# Editing a minibinder against Phytoplasma ribonuclease P protein

The target was the ribonuclease P protein component from Phytoplasma.

Target sequence: MKKKFIIKKDIDISNILKLKKSIGNPFFVLYYSKNKNQTHFKFALSIGKKYGKAYERNLIKRRLRMIIHEFHILIDFKISFVLVIKPKAKNLTFQQIKEDFFILLKKSNLII

Starting binder sequence: QSEKEIEYLKNFLTTAKMLAEFAIERILKVLKKKGGSSEEAFRQVSRIIEKVAKALKGMLESFLEMMEEEEEEQ

Here is the predicted structure of the unmutated complex.
């Protein structure tokens, strides 16, 4: 996944979270906003230390980046989203993460 | 080895099925619209098919690369 799709500034992440436009389940909470001037979608992954050890947090983030890359052509280019990763997601397989994430994208109307 | 290849194929096919179901849902919504022009409906359906096919092509290329890497390790 190219770095241009990653939200780099903490203030930008905070602004999306403050909008409180979100949809969640036991594993993830997806916060989102639209920006008319955007030429490609942007995203950030958020995970707390209660999830697990550093290598466990890095593993789920890597898996989600791969999944986001697989679906990237389908994601509305005007969207910026923050995906909050909850501790229960540690028990999911790669395929289960992919399926659950796609359902969230559909429910939030973030895909075309 | 063959078990790993079957697992990769199963995951690819599961994802492909999920995308096909998504495409069908979106196409049916376009075709159920009343008052829309046939030209606009065709354009919207074509766009849906094009994007889903492109996503599937990228996923298939990644799957085939994975299979080639495993053959080289033998």

All structures and binding outcomes here came from computation, and none was measured.

## Tryptophan in place of Thr15, tyrosine in place of Glu25, glutamine in place of Arg26

These edits to the binder's first helix were expected to weaken binding greatly. Thr15 had hydrogen-bonded to target Gln95 and Lys98, Glu25 had formed a salt bridge with target Lys106, and Arg26 had hydrogen-bonded to the backbone of target Ile111 and Ile112. The design could not be placed reliably, so crowding by tryptophan and the lost charges were only possible causes. The starting binder remained the template, the best design so far and the basis for further edits.

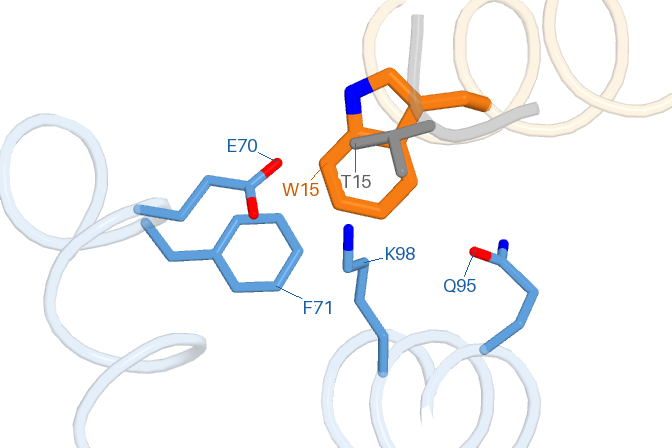
Tryptophan in place of Thr15 near target Glu70, Phe71, Gln95 and Lys98, with the old side chain gray, the new one orange and target residues blue. Throughout, dashed lines are the polar contacts of just the one model drawn; a bond that most other predictions lack is treated as absent in the text.

## Aspartate in place of Gly58, asparagine in place of Met59

With these second-helix edits, predicted binding went up sharply. Asp58 rested against target Ile73, where glycine had made no steady contact. Met59 had lain against target Glu70 and Phe71, whereas the asparagine amide hydrogen-bonded to the Glu70 backbone. On the first helix, Asn11 gained hydrogen bonds to target Glu70 and Lys98, and Thr15 to Glu70. This polar network probably outweighed some lost packing, though neither edit was tested alone. The design became the template.

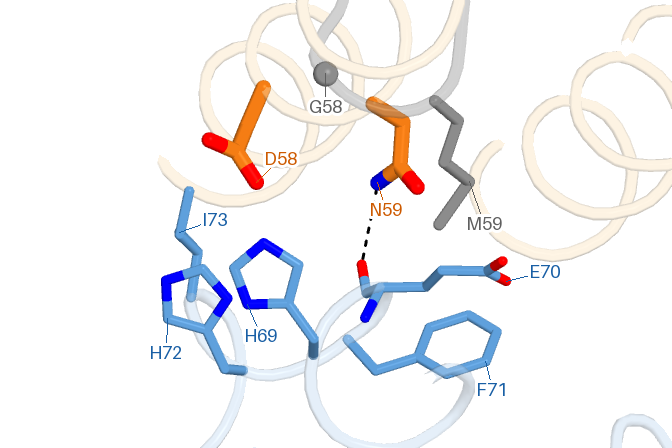
Aspartate in place of Gly58 and asparagine in place of Met59, beside target His69 through Ile73.

## Aspartate in place of Arg26, isoleucine in place of Ala55

The computed result was much weaker binding. Short, acidic Asp26 lost arginine's hydrogen bond to the backbone of target Ile112. Ile55 added target Phe71 to alanine's partners, Ile73 and Leu74, but binder Asn11 and Thr15 lost their bonds to target Glu70. The extra bulk may have shifted the binder. The template was kept.

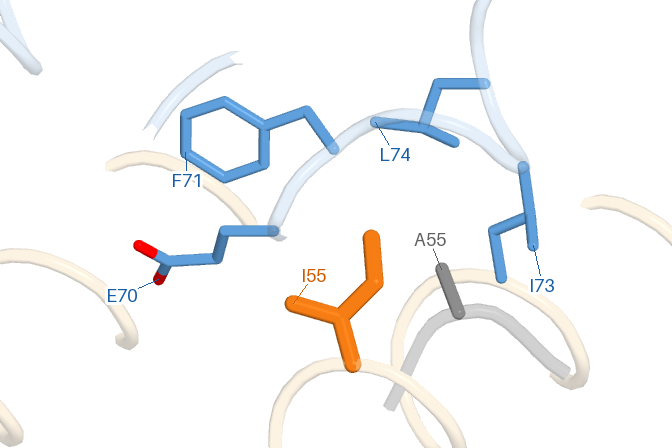
Isoleucine in place of Ala55, with target Glu70, Phe71, Ile73 and Leu74.

## Tyrosine in place of Asn11, asparagine in place of Phe22, alanine in place of Lys54, leucine in place of Met67

In the model, this set seemed to hurt binding badly. Phe22 had nestled among target Leu74, Phe102, Lys106, Ile111 and Ile112, while asparagine reached only Phe102, probably leaving that largely hydrophobic patch underfilled. Tyr11 kept a hydrogen bond to target Glu70 and touched Phe94, but lost the bond to Lys98. Ala54 still met target Ile73, and position 67 stayed clear of the interface. The edits were dropped.

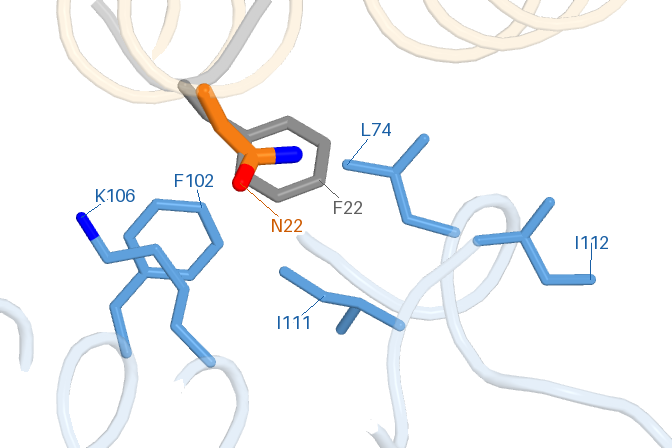
Asparagine in place of Phe22, among target Leu74, Phe102, Lys106, Ile111 and Ile112.

## Tyrosine in place of Met18, alanine in place of Phe22, alanine in place of Ile48, glycine in place of Asn59

Once these edits were introduced, the predicted interaction weakened greatly. No dependable complex emerged. Flexible Met18 had fitted against target Phe71, Lys98, Glu99 and Phe102, where a rigid ring might sit poorly. The binder also lost its ring at 22 and its hydrogen-bonding amide at 59, while Ile48 had only grazed target Ile112. The template stood.

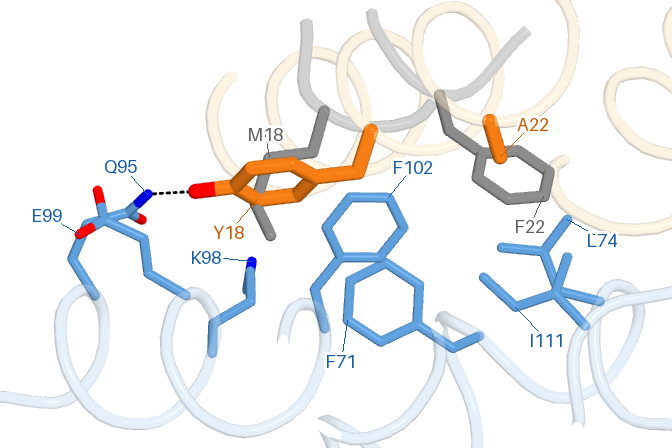
Tyrosine in place of Met18 and alanine in place of Phe22, near target Phe71, Leu74, Phe102 and Ile111.

## Isoleucine in place of Arg26, alanine in place of Asn59

Introducing this pair lowered modelled binding substantially. Neither new side chain could hydrogen-bond, and neither held a steady contact, so these positions lost their links to the backbone of target Ile112 and Glu70. Binder Ala55 and Asp58 also slipped off target Ile73. The pair was set aside.

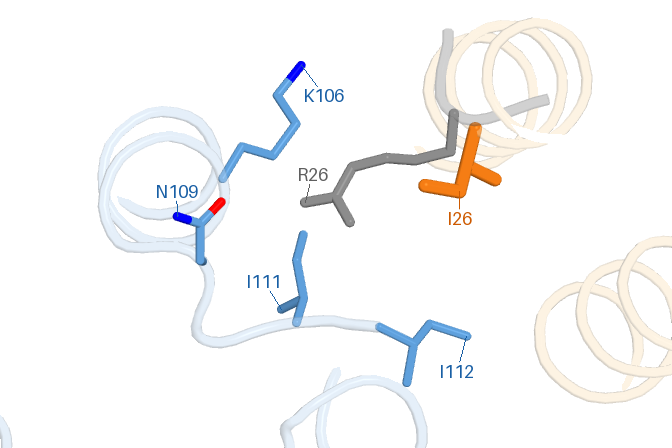
Isoleucine in place of Arg26, near target Lys106, Asn109, Ile111 and Ile112.

## Asparagine in place of Phe22, isoleucine in place of Ala55, alanine in place of Ser62

These edits were expected to weaken binding markedly. Asn22 again reached only target Phe102, and Ala62 lost serine's faint contact with target His69. As before, Ile55 touched target Phe71 while binder Asn11 lost its bonds to target Glu70 and Lys98, a repeat suggesting that bulk at 55 displaced the first helix. The template was unchanged.

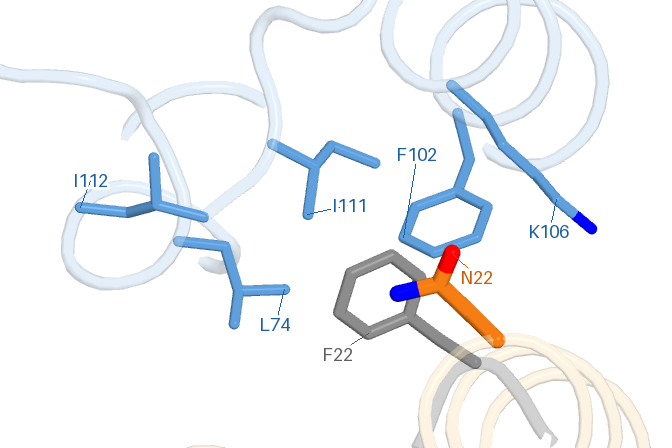
Asparagine in place of Phe22, facing target Leu74, Phe102, Lys106, Ile111 and Ile112.

## Leucine in place of Asn11, tyrosine in place of Arg26, methionine in place of Ile48, arginine in place of Asn59

With this combination, predicted binding went down steeply. The binder's placement was uncertain, leaving no new contacts to interpret. Asn11, Arg26 and Asn59 had all hydrogen-bonded to the target. Leucine could not do so, and the other replacements may have had the wrong reach, while Ile48 had been peripheral. Nothing was carried forward.

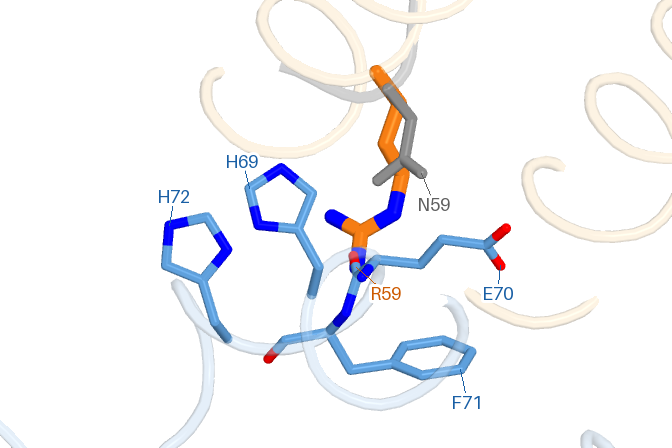
Arginine in place of Asn59, overlaid on the template's pose beside target His69 through His72.

## Valine in place of Thr14, arginine in place of Leu19, asparagine in place of Asp58, proline in place of Ser62

The calculation gave far weaker binding. It found no trustworthy pose. Leu19 had lain against target Phe71 and Leu74, an unwelcoming spot for a charge, and proline may have disrupted the second helix. The milder edits altered residues that had touched target Gln95 (binder position 14) and Ile73 (binder position 58). The template was retained.

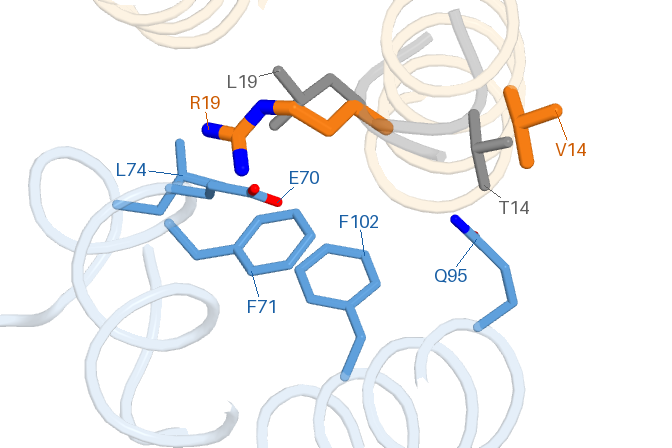
Arginine in place of Leu19 and valine in place of Thr14, overlaid on the template's pose near target Phe71, Leu74 and Gln95.

## Valine in place of Ile48, isoleucine in place of Lys51, glutamate in place of Asp58

These second-helix edits seemed to matter little for predicted binding. Ile51 kept lysine's contact with target Ile112 and added Leu74, while the longer Glu58 stayed on target Ile73 and hydrogen-bonded to His72. However, Val48 made no steady contact, and binder Ala55 left target Leu74. Gains and losses may have cancelled, and the template stayed.

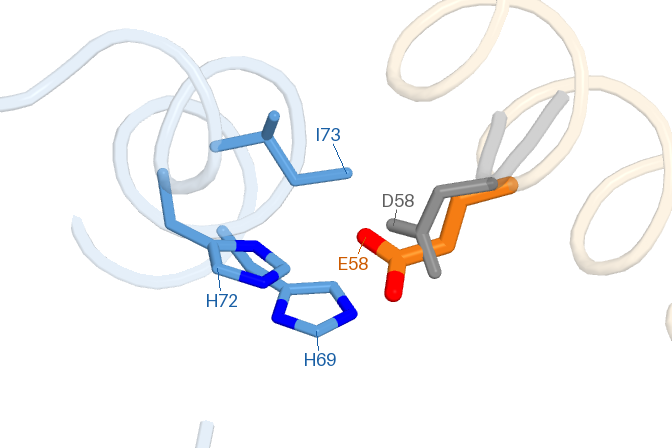
Glutamate in place of Asp58, with target His69, His72 and Ile73.

## Methionine in place of Gln1, histidine in place of Phe22, glutamate in place of Lys33

Once these edits were made, the modelled interaction strengthened. His22 gave up phenylalanine's contact with target Leu74, but kept a ring against Phe102, Lys106 and Ile111 and added a hydrogen bond to the Ile112 backbone. Binder Arg26 and Arg47 also settled against target Ile112. Positions 1 and 33 made no steady contact, so histidine was the likeliest contributor, though it was not isolated. All three edits entered the template.

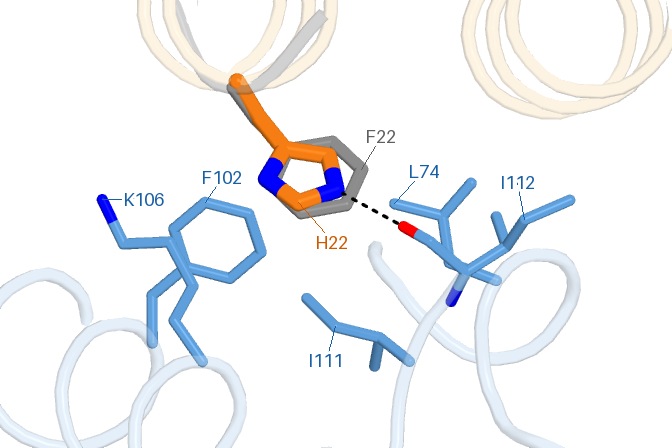
Histidine in place of Phe22, among target Leu74, Phe102, Lys106, Ile111 and Ile112.

## Tyrosine in place of Thr15, phenylalanine in place of Met18, tyrosine in place of Leu19, asparagine in place of Asp58

Introducing these edits lowered predicted binding severely. No convincing complex formed. Thr15, Met18 and Leu19 had all bordered target Phe71, so aromatic rings there may have overcrowded it, besides displacing threonine's bonds to target Glu70 and Lys98. The effect of removing the charge at 58 could not be separated. The design was discarded.

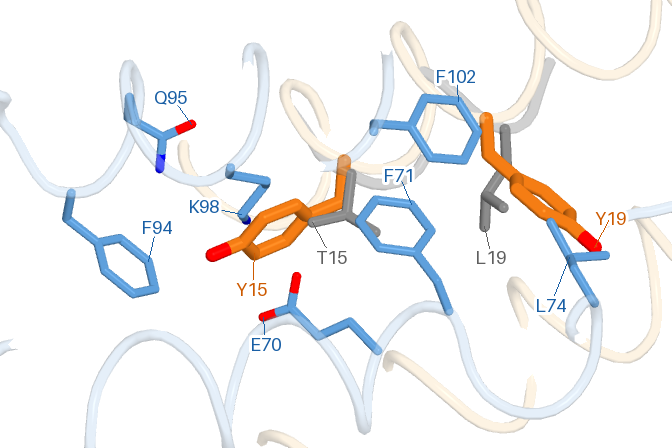
Tyrosine in place of both Thr15 and Leu19, overlaid on the template's pose near target Glu70, Phe71, Leu74 and Lys98.

## Glutamine in place of His22, valine in place of Arg26

This pair was expected to weaken binding. Gln22 reproduced histidine's contacts, including the backbone hydrogen bond. Val26 touched target Ile112 but could not bond to it, and binder Arg47 lost its contact there, pointing tentatively to position 26 as the cause. The template held.

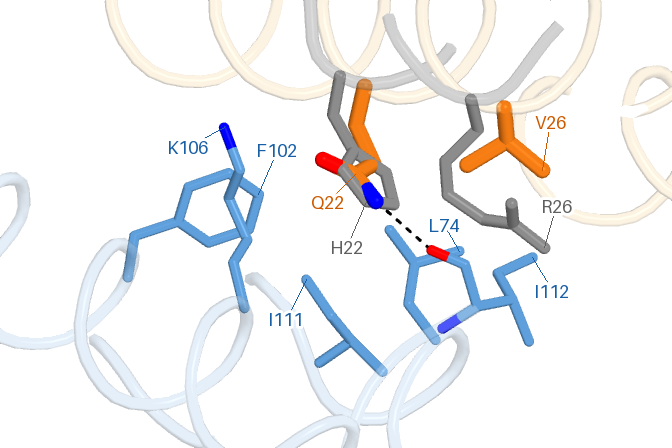
Glutamine in place of His22 and valine in place of Arg26, near target Phe102, Lys106, Ile111 and Ile112.

## Isoleucine in place of Asn11, leucine in place of Glu25

With these first-helix edits, computed binding went down a long way. The model could not settle on a pose. Asn11 had hydrogen-bonded to target Glu70, Gln95 and Lys98, and Glu25 had paired with target Lys106. Hydrocarbon side chains could replace neither role, which plausibly explained the loss. Neither edit was kept.

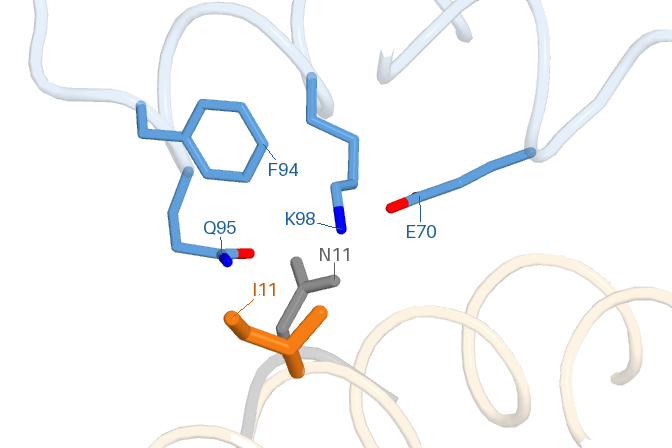
Isoleucine in place of Asn11, overlaid on the template's pose near target Glu70, Phe94, Gln95 and Lys98.

## Isoleucine in place of Leu19, alanine in place of Lys54

Computed binding was essentially unaltered. Ile19 covered target Phe71 and Leu74 as leucine had, consistent with their similar size and chemistry. Ala54 still touched target Ile73, suggesting that lysine's length and charge added little. The template was left as it was.

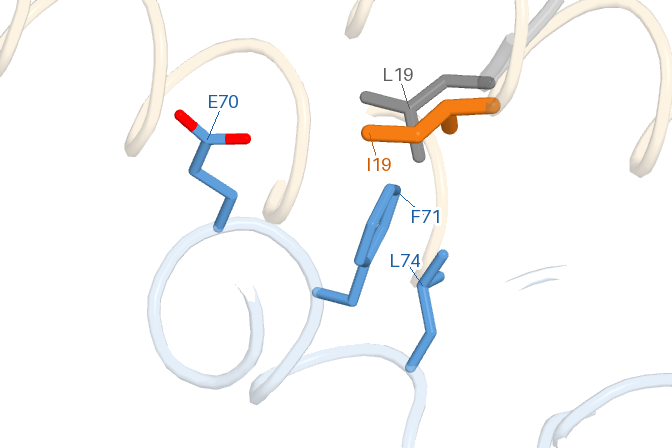
Isoleucine in place of Leu19, with target Glu70, Phe71 and Leu74.

## Phenylalanine in place of Leu19, glutamine in place of Arg47

In the prediction, this pair seemed to hurt binding. Phe19 kept leucine's contacts and reached target Phe102, but binder Thr15 stopped packing against target Glu70 and Phe71, perhaps nudged by the ring. The shorter Gln47 lost arginine's contact with target Ile112. Either edit could have been responsible, and both were dropped.

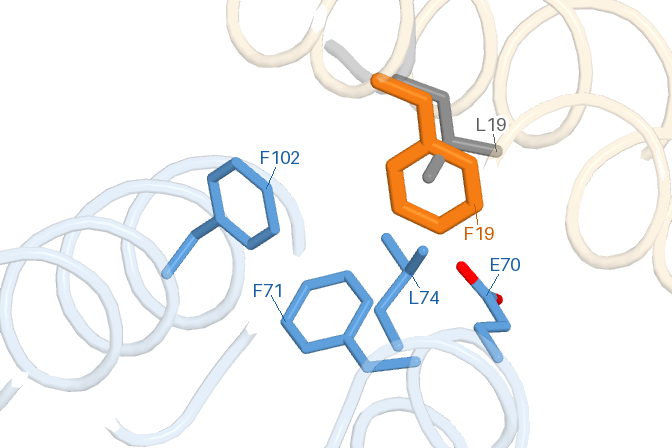
Phenylalanine in place of Leu19, with target Glu70, Phe71, Leu74 and Phe102.

## Methionine in place of Arg26, glutamate in place of Asp58

Once this pair was introduced, the predicted interaction weakened. Met26 lay against target Ile112 without arginine's hydrogen bond, while binder His22 left target Lys106 and Arg47 left Ile112. Glu58 again bonded to target His72. Since glutamate had been tolerated in an earlier design, losing arginine seemed the likelier cause. The template remained.

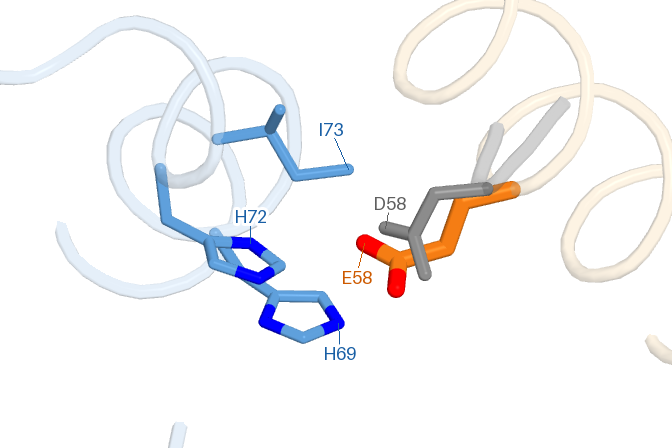
Glutamate in place of Asp58, beside target His69, His72 and Ile73.

## Leucine in place of Asn11, tyrosine in place of Glu25, serine in place of Ile48, glutamate in place of Asp58

Introducing this set lowered modelled binding considerably. Leu11 touched target Phe94 but retained a hydrogen bond to Lys98 only through its backbone. Tyr25 lost the salt bridge to target Lys106, Ser48 made no steady contact, and Glu58 merely rested on target Ile73. Binder Arg26 also lost its bond to target Ile112, so both ends of the interface appeared to loosen. The edits were not adopted.

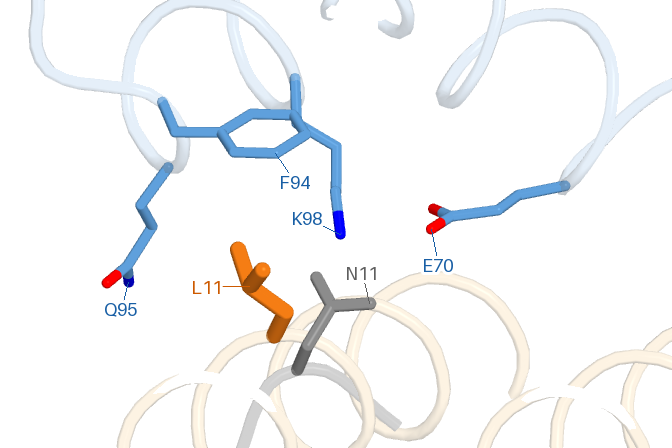
Leucine in place of Asn11, with target Glu70, Phe94, Gln95 and Lys98.

## Lysine in place of Phe42, alanine in place of Lys54, leucine in place of Phe63, alanine in place of Glu73

These second-helix edits were expected to improve binding. Only position 54 steadily touched the target, with alanine meeting Ile73 as lysine had, and that edit had already appeared in a design that changed little. The contacts did not explain the gain. All four edits joined the template.

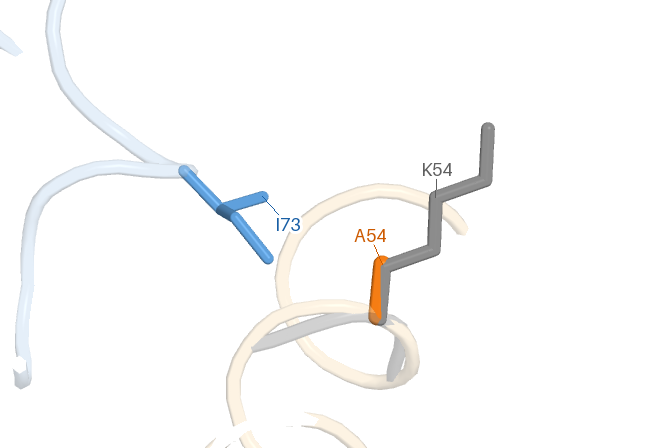
Alanine in place of Lys54, beside target Ile73.

## The resulting design and the target's preferences

This last template was the best overall, with a confidently modelled interface and far stronger predicted binding than the starting binder.

Final binder sequence: MSEKEIEYLKNFLTTAKMLAEHAIERILKVLKEKGGSSEEAKRQVSRIIEKVAAALKDNLESLLEMMEEEEEAQ

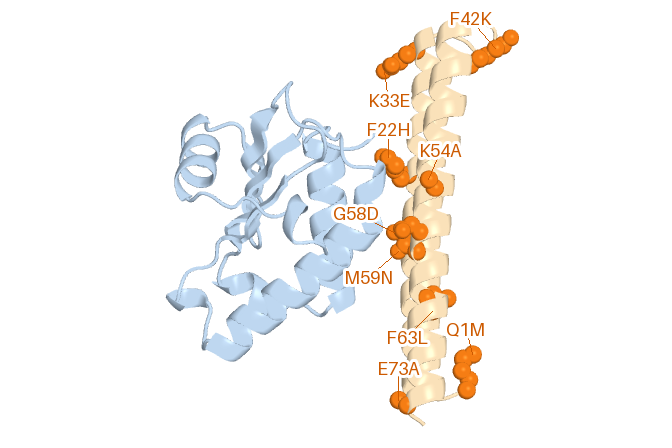
The whole final complex, with the target pale blue, the binder pale orange and side chains that differ from the start as orange spheres.

The predictions favored a hydrophobic center with polar anchors on either side, though edits always came in groups and individual roles were inferred. In the center, binder Met18 and leucine or isoleucine at 19 covered target Phe71, Leu74 and Phe102. Alanine suited position 55 and sufficed at 54, both beside target Ile73.

On one side, the predictions favored compact hydrogen-bonding residues: binder Asn11 and Thr15 for target Glu70 and Lys98, and Asn59 for the Glu70 backbone. Either aspartate or glutamate fitted at 58. On the other side, they favored histidine at 22, which combined packing on target Phe102 and Ile111 with a bond to the Ile112 backbone. Binder Glu25 paired with target Lys106, and arginines at 26 and 47 lay against target Ile112.

The predictions argued against replacing Arg26, putting hydrophobic residues at 11 or 25, shrinking position 22 to asparagine or alanine, and adding bulk at 15, 18, 19 or 55. Extra packing did not pay off in designs that gave up the polar anchors.